Target, antibiotic biosynthesis monooxygenase from Actinobacillus delphinicola (possibly one domain of it): MSIVLIATIRAKAEFRDEIKTACEQMVKPSLADRGCEAYRLHLNTKDANEFVFYEVWQDASAIEAHNQSAHFQKFLSEIDGKCESVEIKELALI

Starting design, a 90-residue minibinder: GEEEEEEEDEKLLKKTMKRYKKTLKEFKKAAGEDAEVVEEEFDGVKFAVVIKPKTSNAKAIFLAFQLIALGILIRTLLRRRRRRRRRRQQ

A model of the two together, with the target as the first chain:
Amino acid sequence: MSIVLIATIRAKAEFRDEIKTACEQMVKPSLADRGCEAYRLHLNTKDANEFVFYEVWQDASAIEAHNQSAHFQKFLSEIDGKCESVEIKELALI
Amino acid sequence: GEEEEEEEDEKLLKKTMKRYKKTLKEFKKAAGEDAEVVEEEFDGVKFAVVIKPKTSNAKAIFLAFQLIALGILIRTLLRRRRRRRRRRQQ
Repeated sequence: MSIVLIATIRAKAEFRDEIKTACEQMVKPSLADRGCEAYRLHLNTKDANEFVFYEVWQDASAIEAHNQSAHFQKFLSEIDGKCESVEIKELALI
Repeated sequence: GEEEEEEEDEKLLKKTMKRYKKTLKEFKKAAGEDAEVVEEEFDGVKFAVVIKPKTSNAKAIFLAFQLIALGILIRTLLRRRRRRRRRRQQ
């Protein structure tokens, strides 16, 4: 059964454009990761500093491999110290 | 067969639970003891389903993502074990 994740990245205002770029650069490489079924970036229409990833993965091993990928590690280095908050949630279809 | 698959699942579950416990300890050290971790309990085993690191450092964020992945794997293996036990009781 596919796994749905929501990752919410809230940028510090002074780093918003850098965080936006880092998030955008995640999309194409992540779609190519083994087991990635969807990987979409959204901006909160009411908060220009809030970026939201909608992700669908085949299984936990795909997620773990994604977390170890060069593009994920690069993303982490680019956002280091620049976010107000990060939140990760798993969702289940009802 | 099923017995070999169950043995492999149980070995992986033990390994994953050890990794989860170590990762959670490292996460709290990196993100602070008051970082928000929402856990689910299944068959007496707890694992994270929502994580909010209170800091934006790369290490804490990475460990948060790892905890989610490890928690999902634990739940998957526990569900398989419960299904096997139910079949044996029927």

The site combined a target strand, running through Val86, Ile88 and Glu90, with a neighbouring helical surface that included Ile63, Asn67, Phe72 and Leu76. The binder's second strand paired with that target strand, and its second helix lay across the nonpolar side chains alongside. All structures and effects on binding described here were computed, not measured.

## Candidate 1: positions 58 and 62

The short version for binder alanine 58 to lysine with phenylalanine 62 to tryptophan: no predicted change in binding. Lys58 kept alanine's contacts with target Leu76 and Asp80 and added a hydrogen bond to Ser77, while the larger ring at 62 also reached target Phe72. The added contacts brought no evident benefit, and the starting design remained the best design so far.

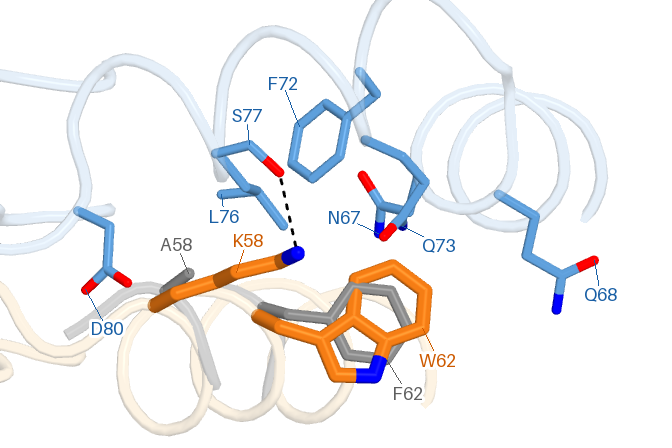
Alanine 58 to lysine and phenylalanine 62 to tryptophan near target Phe72, Leu76, Ser77 and Asp80, with old side chains gray, new ones orange and target residues blue. Here and below, any dashes link polar atoms that lie close in one sampled model; the text counts only contacts that most of the models share.

## Candidate 2: positions 61 and 72

Judged against the best design so far, isoleucine 61 to glutamine with isoleucine 72 to valine greatly diminished predicted binding. The candidate could not be placed reliably on the target. Binder Ile61 had sat against target Leu76, Ile79 and Val86, and binder Ile72 against Ile3, Ala60 and Glu90. A polar amide in the greasy patch around 61 seemed the likelier problem, though neither substitution was tested alone.

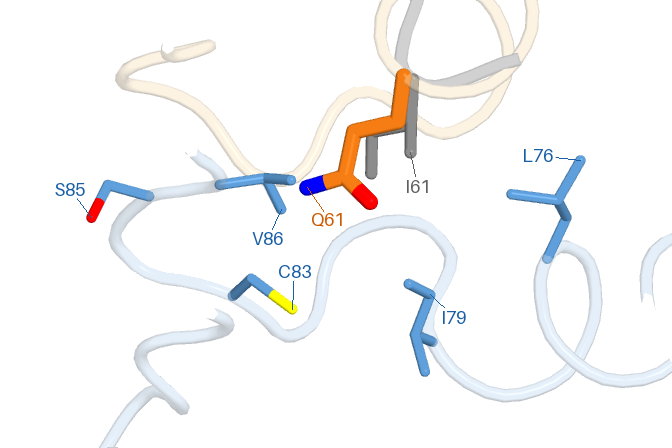
Isoleucine 61 to glutamine, laid onto the earlier design's pose, near target Leu76, Ile79 and Val86.

## Candidate 3: positions 61 and 62

Isoleucine 61 to valine with phenylalanine 62 to glycine left the modelled binder neither tighter nor looser. Val61 still touched target Leu76 and Val86 but fell short of Ile79. Gly62 gave up the ring's contacts with target Asn67 and Gln68 and only grazed Leu76. The ring thus appeared dispensable, and a smaller branched hydrocarbon seemed enough at 61.

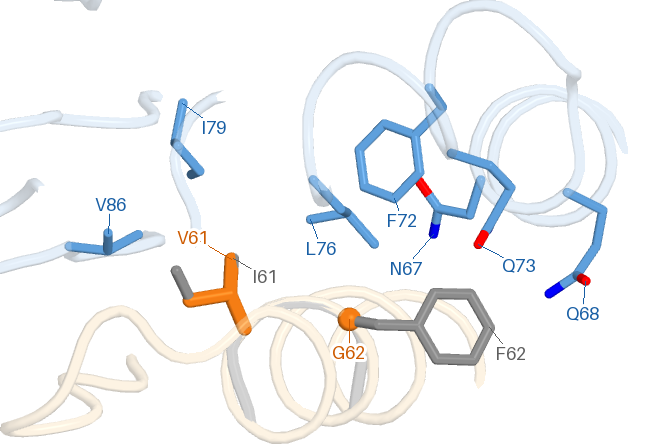
Isoleucine 61 to valine and phenylalanine 62 to glycine near target Asn67, Leu76, Ile79 and Val86.

## Candidate 4: positions 58 and 73

For alanine 58 to threonine with leucine 73 to proline, the short version was worse predicted binding. Thr58 added hydrogen bonds to target Asp80 and the backbone of Leu76, and Pro73 sat more snugly against target Ala60 than leucine had. These contacts did not explain the loss. Proline lacks the backbone NH that a helix relies on, so it may have distorted the binder's second helix.

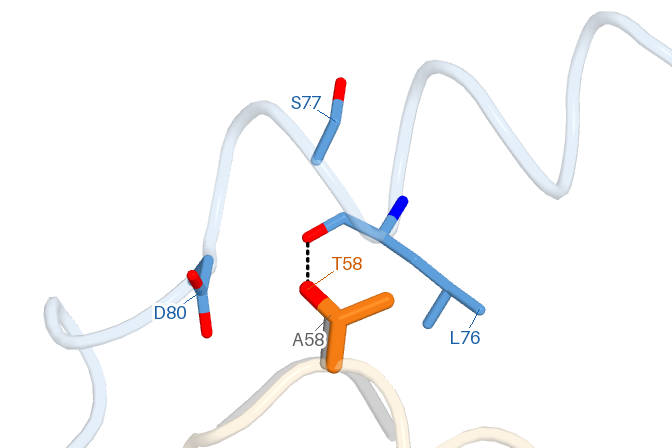
Alanine 58 to threonine beside target Leu76, Ser77 and Asp80.

## Candidate 5: position 69

Against the best design so far, alanine 69 to leucine made no difference to predicted binding. Alanine had touched target Ile63, and leucine extended to Ala60 and Glu64 as well. Meanwhile binder Ile72 lost contact with Ala60, and binder Phe65 lost its backbone hydrogen bond to Asn67. Gains and losses may have cancelled.

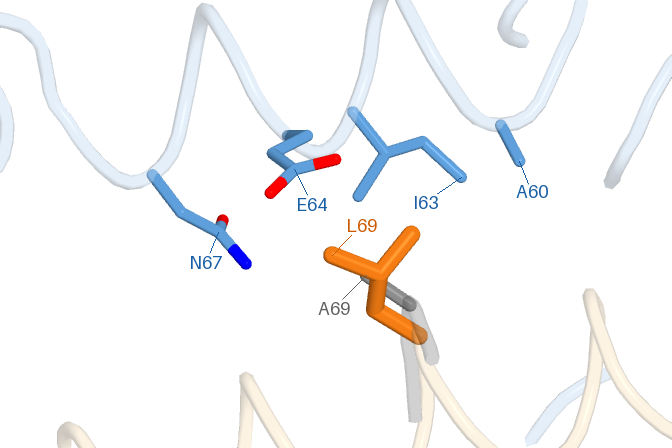
Alanine 69 to leucine among target Ala60, Ile63 and Glu64.

## Candidate 6: positions 61 and 65

Isoleucine 61 to methionine with phenylalanine 65 to leucine was predicted to make a much looser binder. Met61 met the same target residues as isoleucine. Leu65 kept target Phe72 and Ile88 and gained Ile63, but lost Ala7 and the backbone hydrogen bond to Asn67. Binder Pro53 and Ile68 also came away from the target strand. The pair may have unsettled the nonpolar centre of the interface.

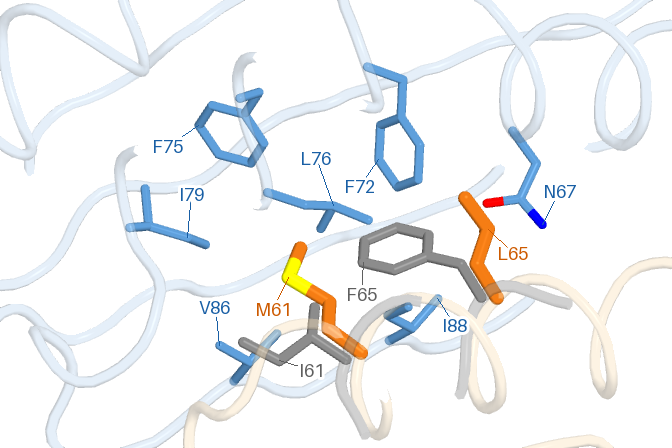
Isoleucine 61 to methionine and phenylalanine 65 to leucine near target Phe72, Leu76, Val86 and Ile88.

## Candidate 7: position 72

The short version for isoleucine 72 to alanine: better predicted binding. Isoleucine had pressed against target Ile3, Ala60 and Glu90, whereas alanine touched only Ile3. Binder Ile68 now reached target Leu5, and binder Ala69 reached Glu64, suggesting that less bulk let the helix settle closer. This became the best design so far, and Ala72 was carried forward.

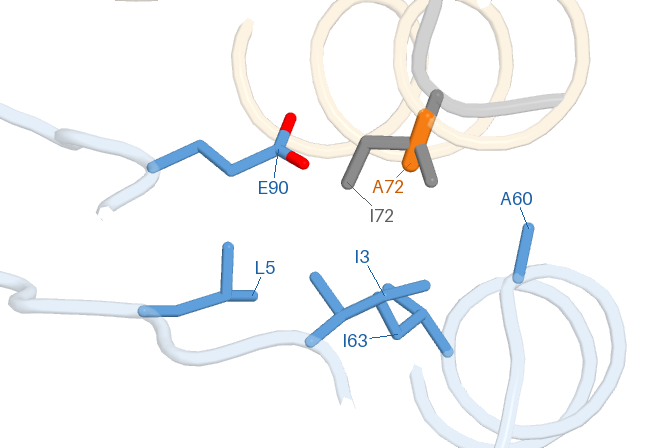
Isoleucine 72 to alanine near target Ile3, Leu5, Ala60 and Glu90.

## Candidate 8: positions 50 and 53

Judged against the Ala72 design, valine 50 to arginine with proline 53 to leucine improved predicted binding. Valine had rested against target Glu87 and Lys89; arginine kept the Lys89 contact and formed a salt bridge with Glu87. Proline had only leaned on target Val86, but leucine, which has a backbone NH, made a backbone hydrogen bond to it and extended the strand pairing. Either could have supplied the gain. Both were carried forward in the new best design so far.

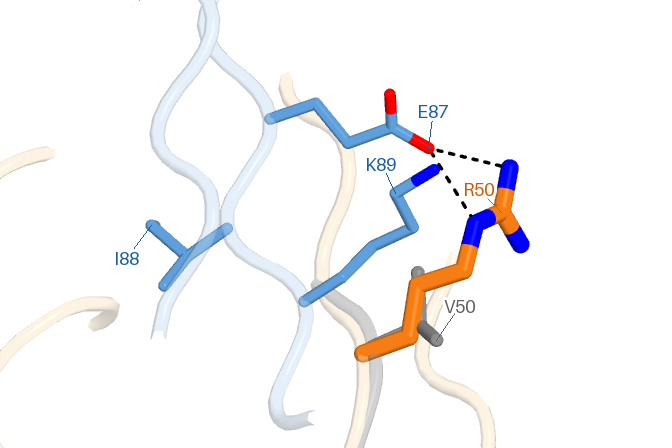
Valine 50 to arginine beside target Glu87, Ile88 and Lys89.

## Candidate 9: positions 49 and 75

Valine 49 to isoleucine with arginine 75 to glutamate gave a binder predicted to be neither tighter nor looser. Ile49 preserved the backbone hydrogen bond to target Glu90. Glu75 replaced a salt bridge to that same residue with a nearby like charge. The lack of a penalty suggested that this bridge mattered little, perhaps because water screened the charges.

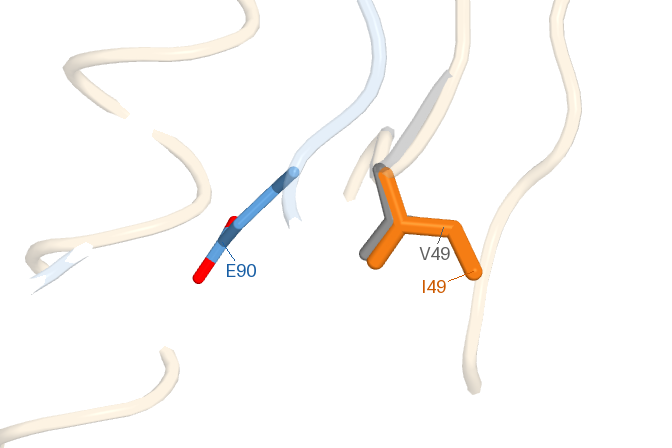
Valine 49 to isoleucine beside target Glu90.

## Candidate 10: position 50

For arginine 50 to proline, the short version was worse predicted binding. The salt bridge to target Glu87 and the contact with Lys89 disappeared, leaving a glancing touch on Ile88. Binder Val49 also lost its backbone hydrogen bond to Glu90. Proline fits poorly within a strand, so disrupted pairing may have mattered as much as the missing charge.

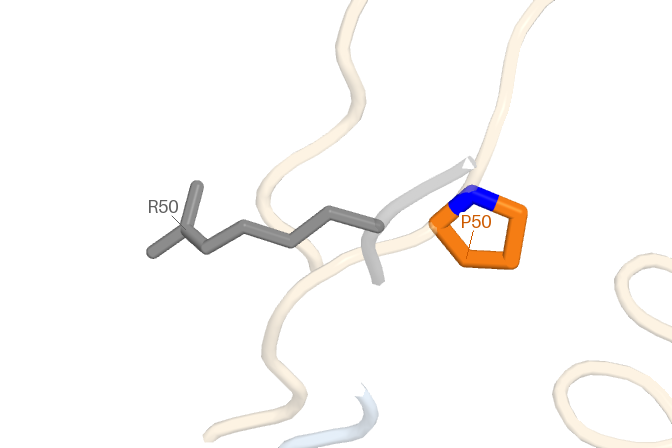
Arginine 50 to proline, with the old binder laid onto the new pose and no target residue close enough to draw.

## Candidate 11: position 65

Compared with the best design so far, phenylalanine 65 to tryptophan left predicted binding unchanged. Tryptophan retained the contacts with target Ala7, Phe72 and Ile88 and the backbone hydrogen bond to Asn67, and also reached Val86. The pocket apparently had room for a larger ring without rewarding it.

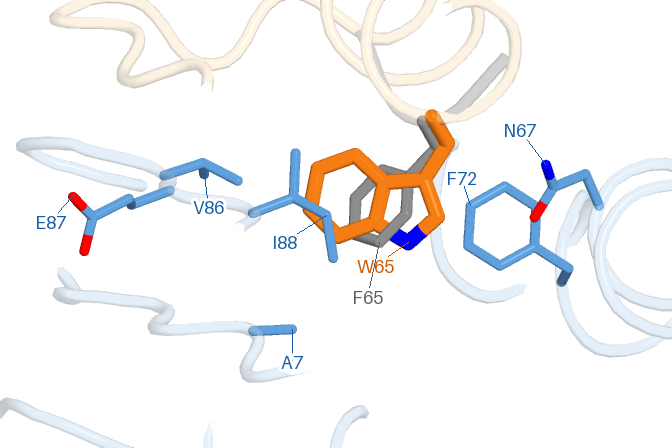
Phenylalanine 65 to tryptophan among target Ala7, Asn67, Phe72, Val86 and Ile88.

## Candidate 12: positions 57 and 64

Asparagine 57 to phenylalanine with alanine 64 to isoleucine made the modelled binder far looser. Phe57, like asparagine, only brushed the target loop around Asp80, while Ile64 turned a marginal contact with target Ile88 into a full one. The contacts did not account for the drop. Bulk at 64 may have crowded the helix, or losing Asn57 may have altered the loop leading into it.

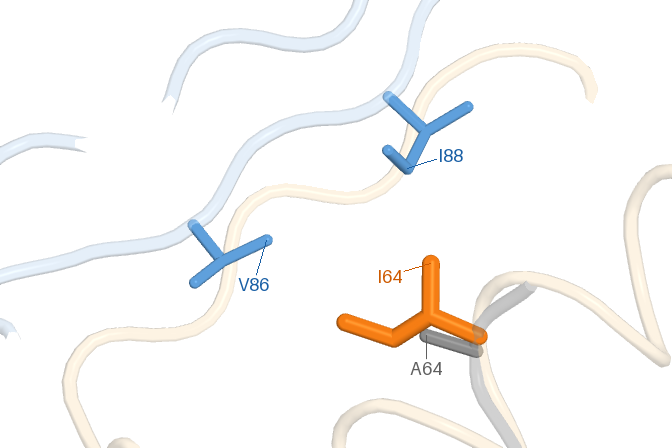
Alanine 64 to isoleucine near target Val86 and Ile88.

## Candidate 13: position 53

The short version for leucine 53 to threonine: no predicted change. Threonine kept the backbone hydrogen bond to target Val86. That fitted the idea that this position contributed through its backbone, which either residue could offer and the original proline could not.

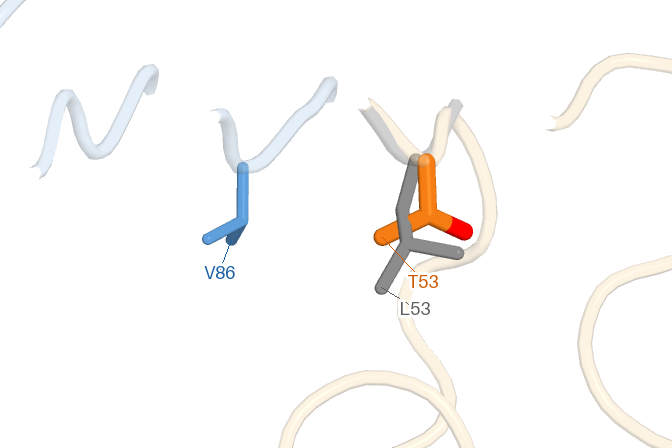
Leucine 53 to threonine beside target Val86.

## Candidate 14: position 58

Judged against the best design so far, alanine 58 to arginine did not alter predicted binding. Arginine kept the backbone hydrogen bond to target Asp80, touched Ser77 and added hydrogen bonds to Gln73. As with lysine earlier, the new polar contacts may merely have replaced bonds to water.

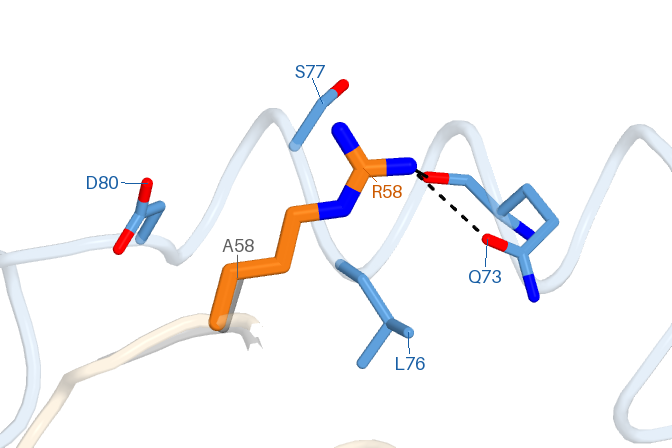
Alanine 58 to arginine near target Gln73, Leu76, Ser77 and Asp80.

## Candidate 15: position 75

Arginine 75 to lysine was expected to make the binder neither tighter nor looser. Lysine maintained the salt bridge to target Glu90. Since glutamate had also been tolerated here, the position seemed largely indifferent to charge.

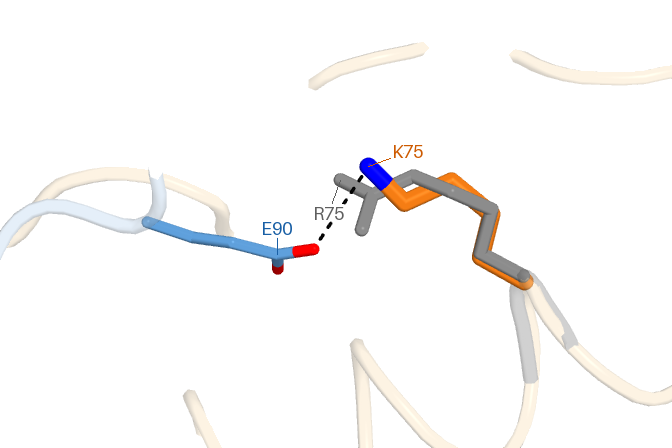
Arginine 75 to lysine beside target Glu90.

## Candidate 16: position 65

For phenylalanine 65 to leucine, this time alone, the short version was unchanged predicted binding. Leucine again traded target Ala7 and the backbone hydrogen bond to Asn67 for contact with Ile63, while holding Phe72 and Ile88. An aromatic ring therefore seemed unnecessary. This cast suspicion on Met61, or the combination, in candidate 6, although the binder had changed since then.

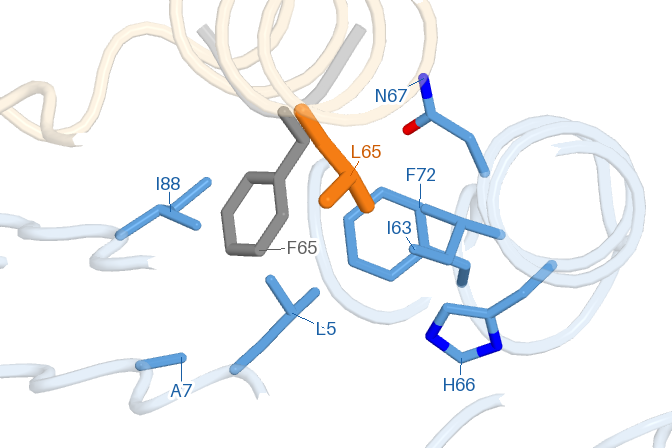
Phenylalanine 65 to leucine among target Ala7, Ile63, Asn67, Phe72 and Ile88.

## Candidate 17: position 19

Set against the best design so far, arginine 19 to lysine had no predicted effect on binding. Arginine, on the binder's first helix, had formed a salt bridge with target Glu64, which lysine scarcely reached. This bridge too appeared expendable.

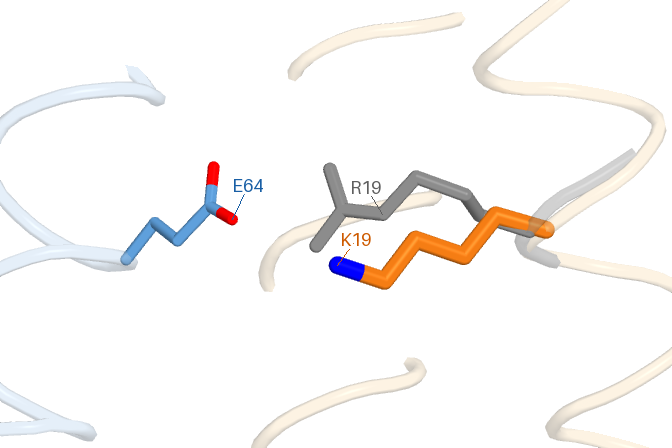
Arginine 19 to lysine near target Glu64.

## Candidate 18: position 56

Serine 56 to histidine left the modelled binder neither tighter nor looser. Histidine kept the backbone hydrogen bond to target Gly81 but lost serine's side-chain bond there and its close fit against Gly81 and Cys83. Binder Thr55 gained hydrogen bonds to the backbone of target Cys83 and Glu84, which may have compensated.

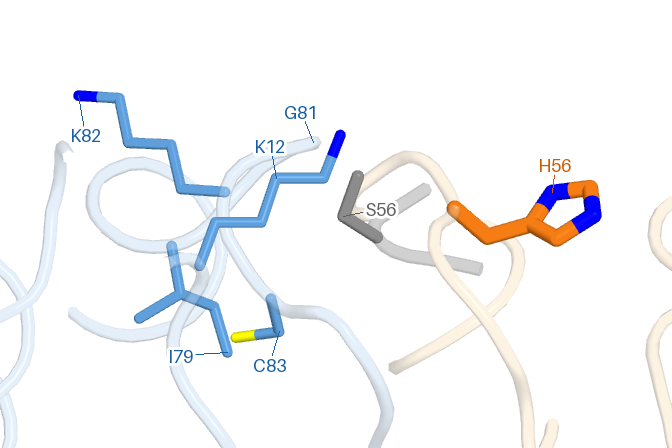
Serine 56 to histidine near target Gly81, Lys82 and Cys83.

## Candidate 19: positions 65 and 72

The short version for phenylalanine 65 to tyrosine with alanine 72 to isoleucine: no predicted change. Tyr65 held target Phe72 and Ile88 but lost Ala7. Ile72 restored firm contacts with target Ile3, Ala60 and Glu90, while binder Ala69 lost Glu64. Undoing an earlier gain carried no clear cost, so alanine's advantage may have depended on the rest of the binder.

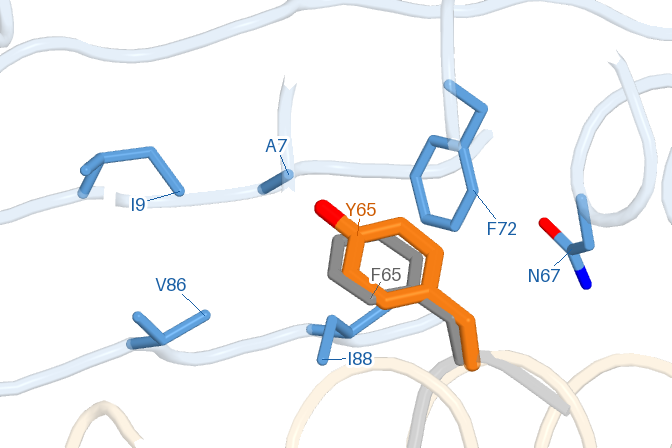
Phenylalanine 65 to tyrosine among target Ala7, Asn67, Phe72 and Ile88.

## The final design and the target's preferences

Candidate 8 was the best overall, carrying isoleucine 72 to alanine, valine 50 to arginine and proline 53 to leucine. It was predicted to bind far better than the starting design, with a confidently modelled interface.

Final sequence: GEEEEEEEDEKLLKKTMKRYKKTLKEFKKAAGEDAEVVEEEFDGVKFAVRIKLKTSNAKAIFLAFQLIALGALIRTLLRRRRRRRRRRQQ

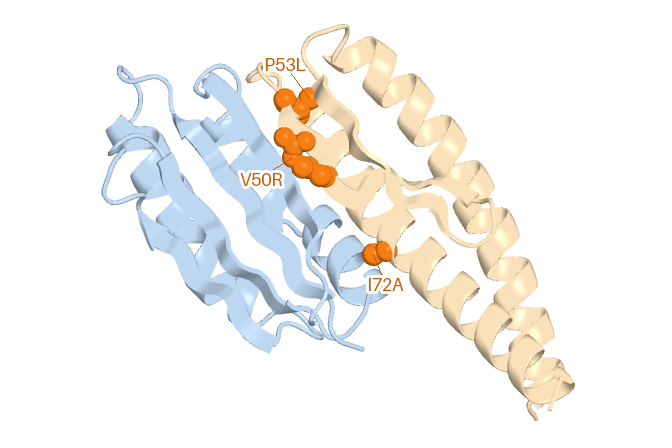
The whole final complex, with the target pale blue, the binder pale orange and side chains that differ from the start as orange spheres.

The predictions favored unbroken backbone pairing of binder positions 49, 51 and 53 with target Glu90, Ile88 and Val86. Leucine or threonine served at 53, and arginine at 50 complemented target Glu87, though its own contribution was never isolated.

On the binder's helix, they favored a branched hydrocarbon, isoleucine or valine, at 61 against target Leu76 and Val86, and a leucine or aromatic side chain at 65 against target Phe72 and Ile88. Alanine at 72 helped in the starting context. Binder positions 19, 56, 58, 62, 69 and 75 tolerated change, and extra contacts at 58, 62 and 69 earned nothing.

The clearest thing to avoid was proline within the pairing strand. Proline at 73, glutamine or methionine at 61, and bulky residues at 57 and 64 also warranted caution, though each appeared only in a pair of substitutions that lowered predicted binding.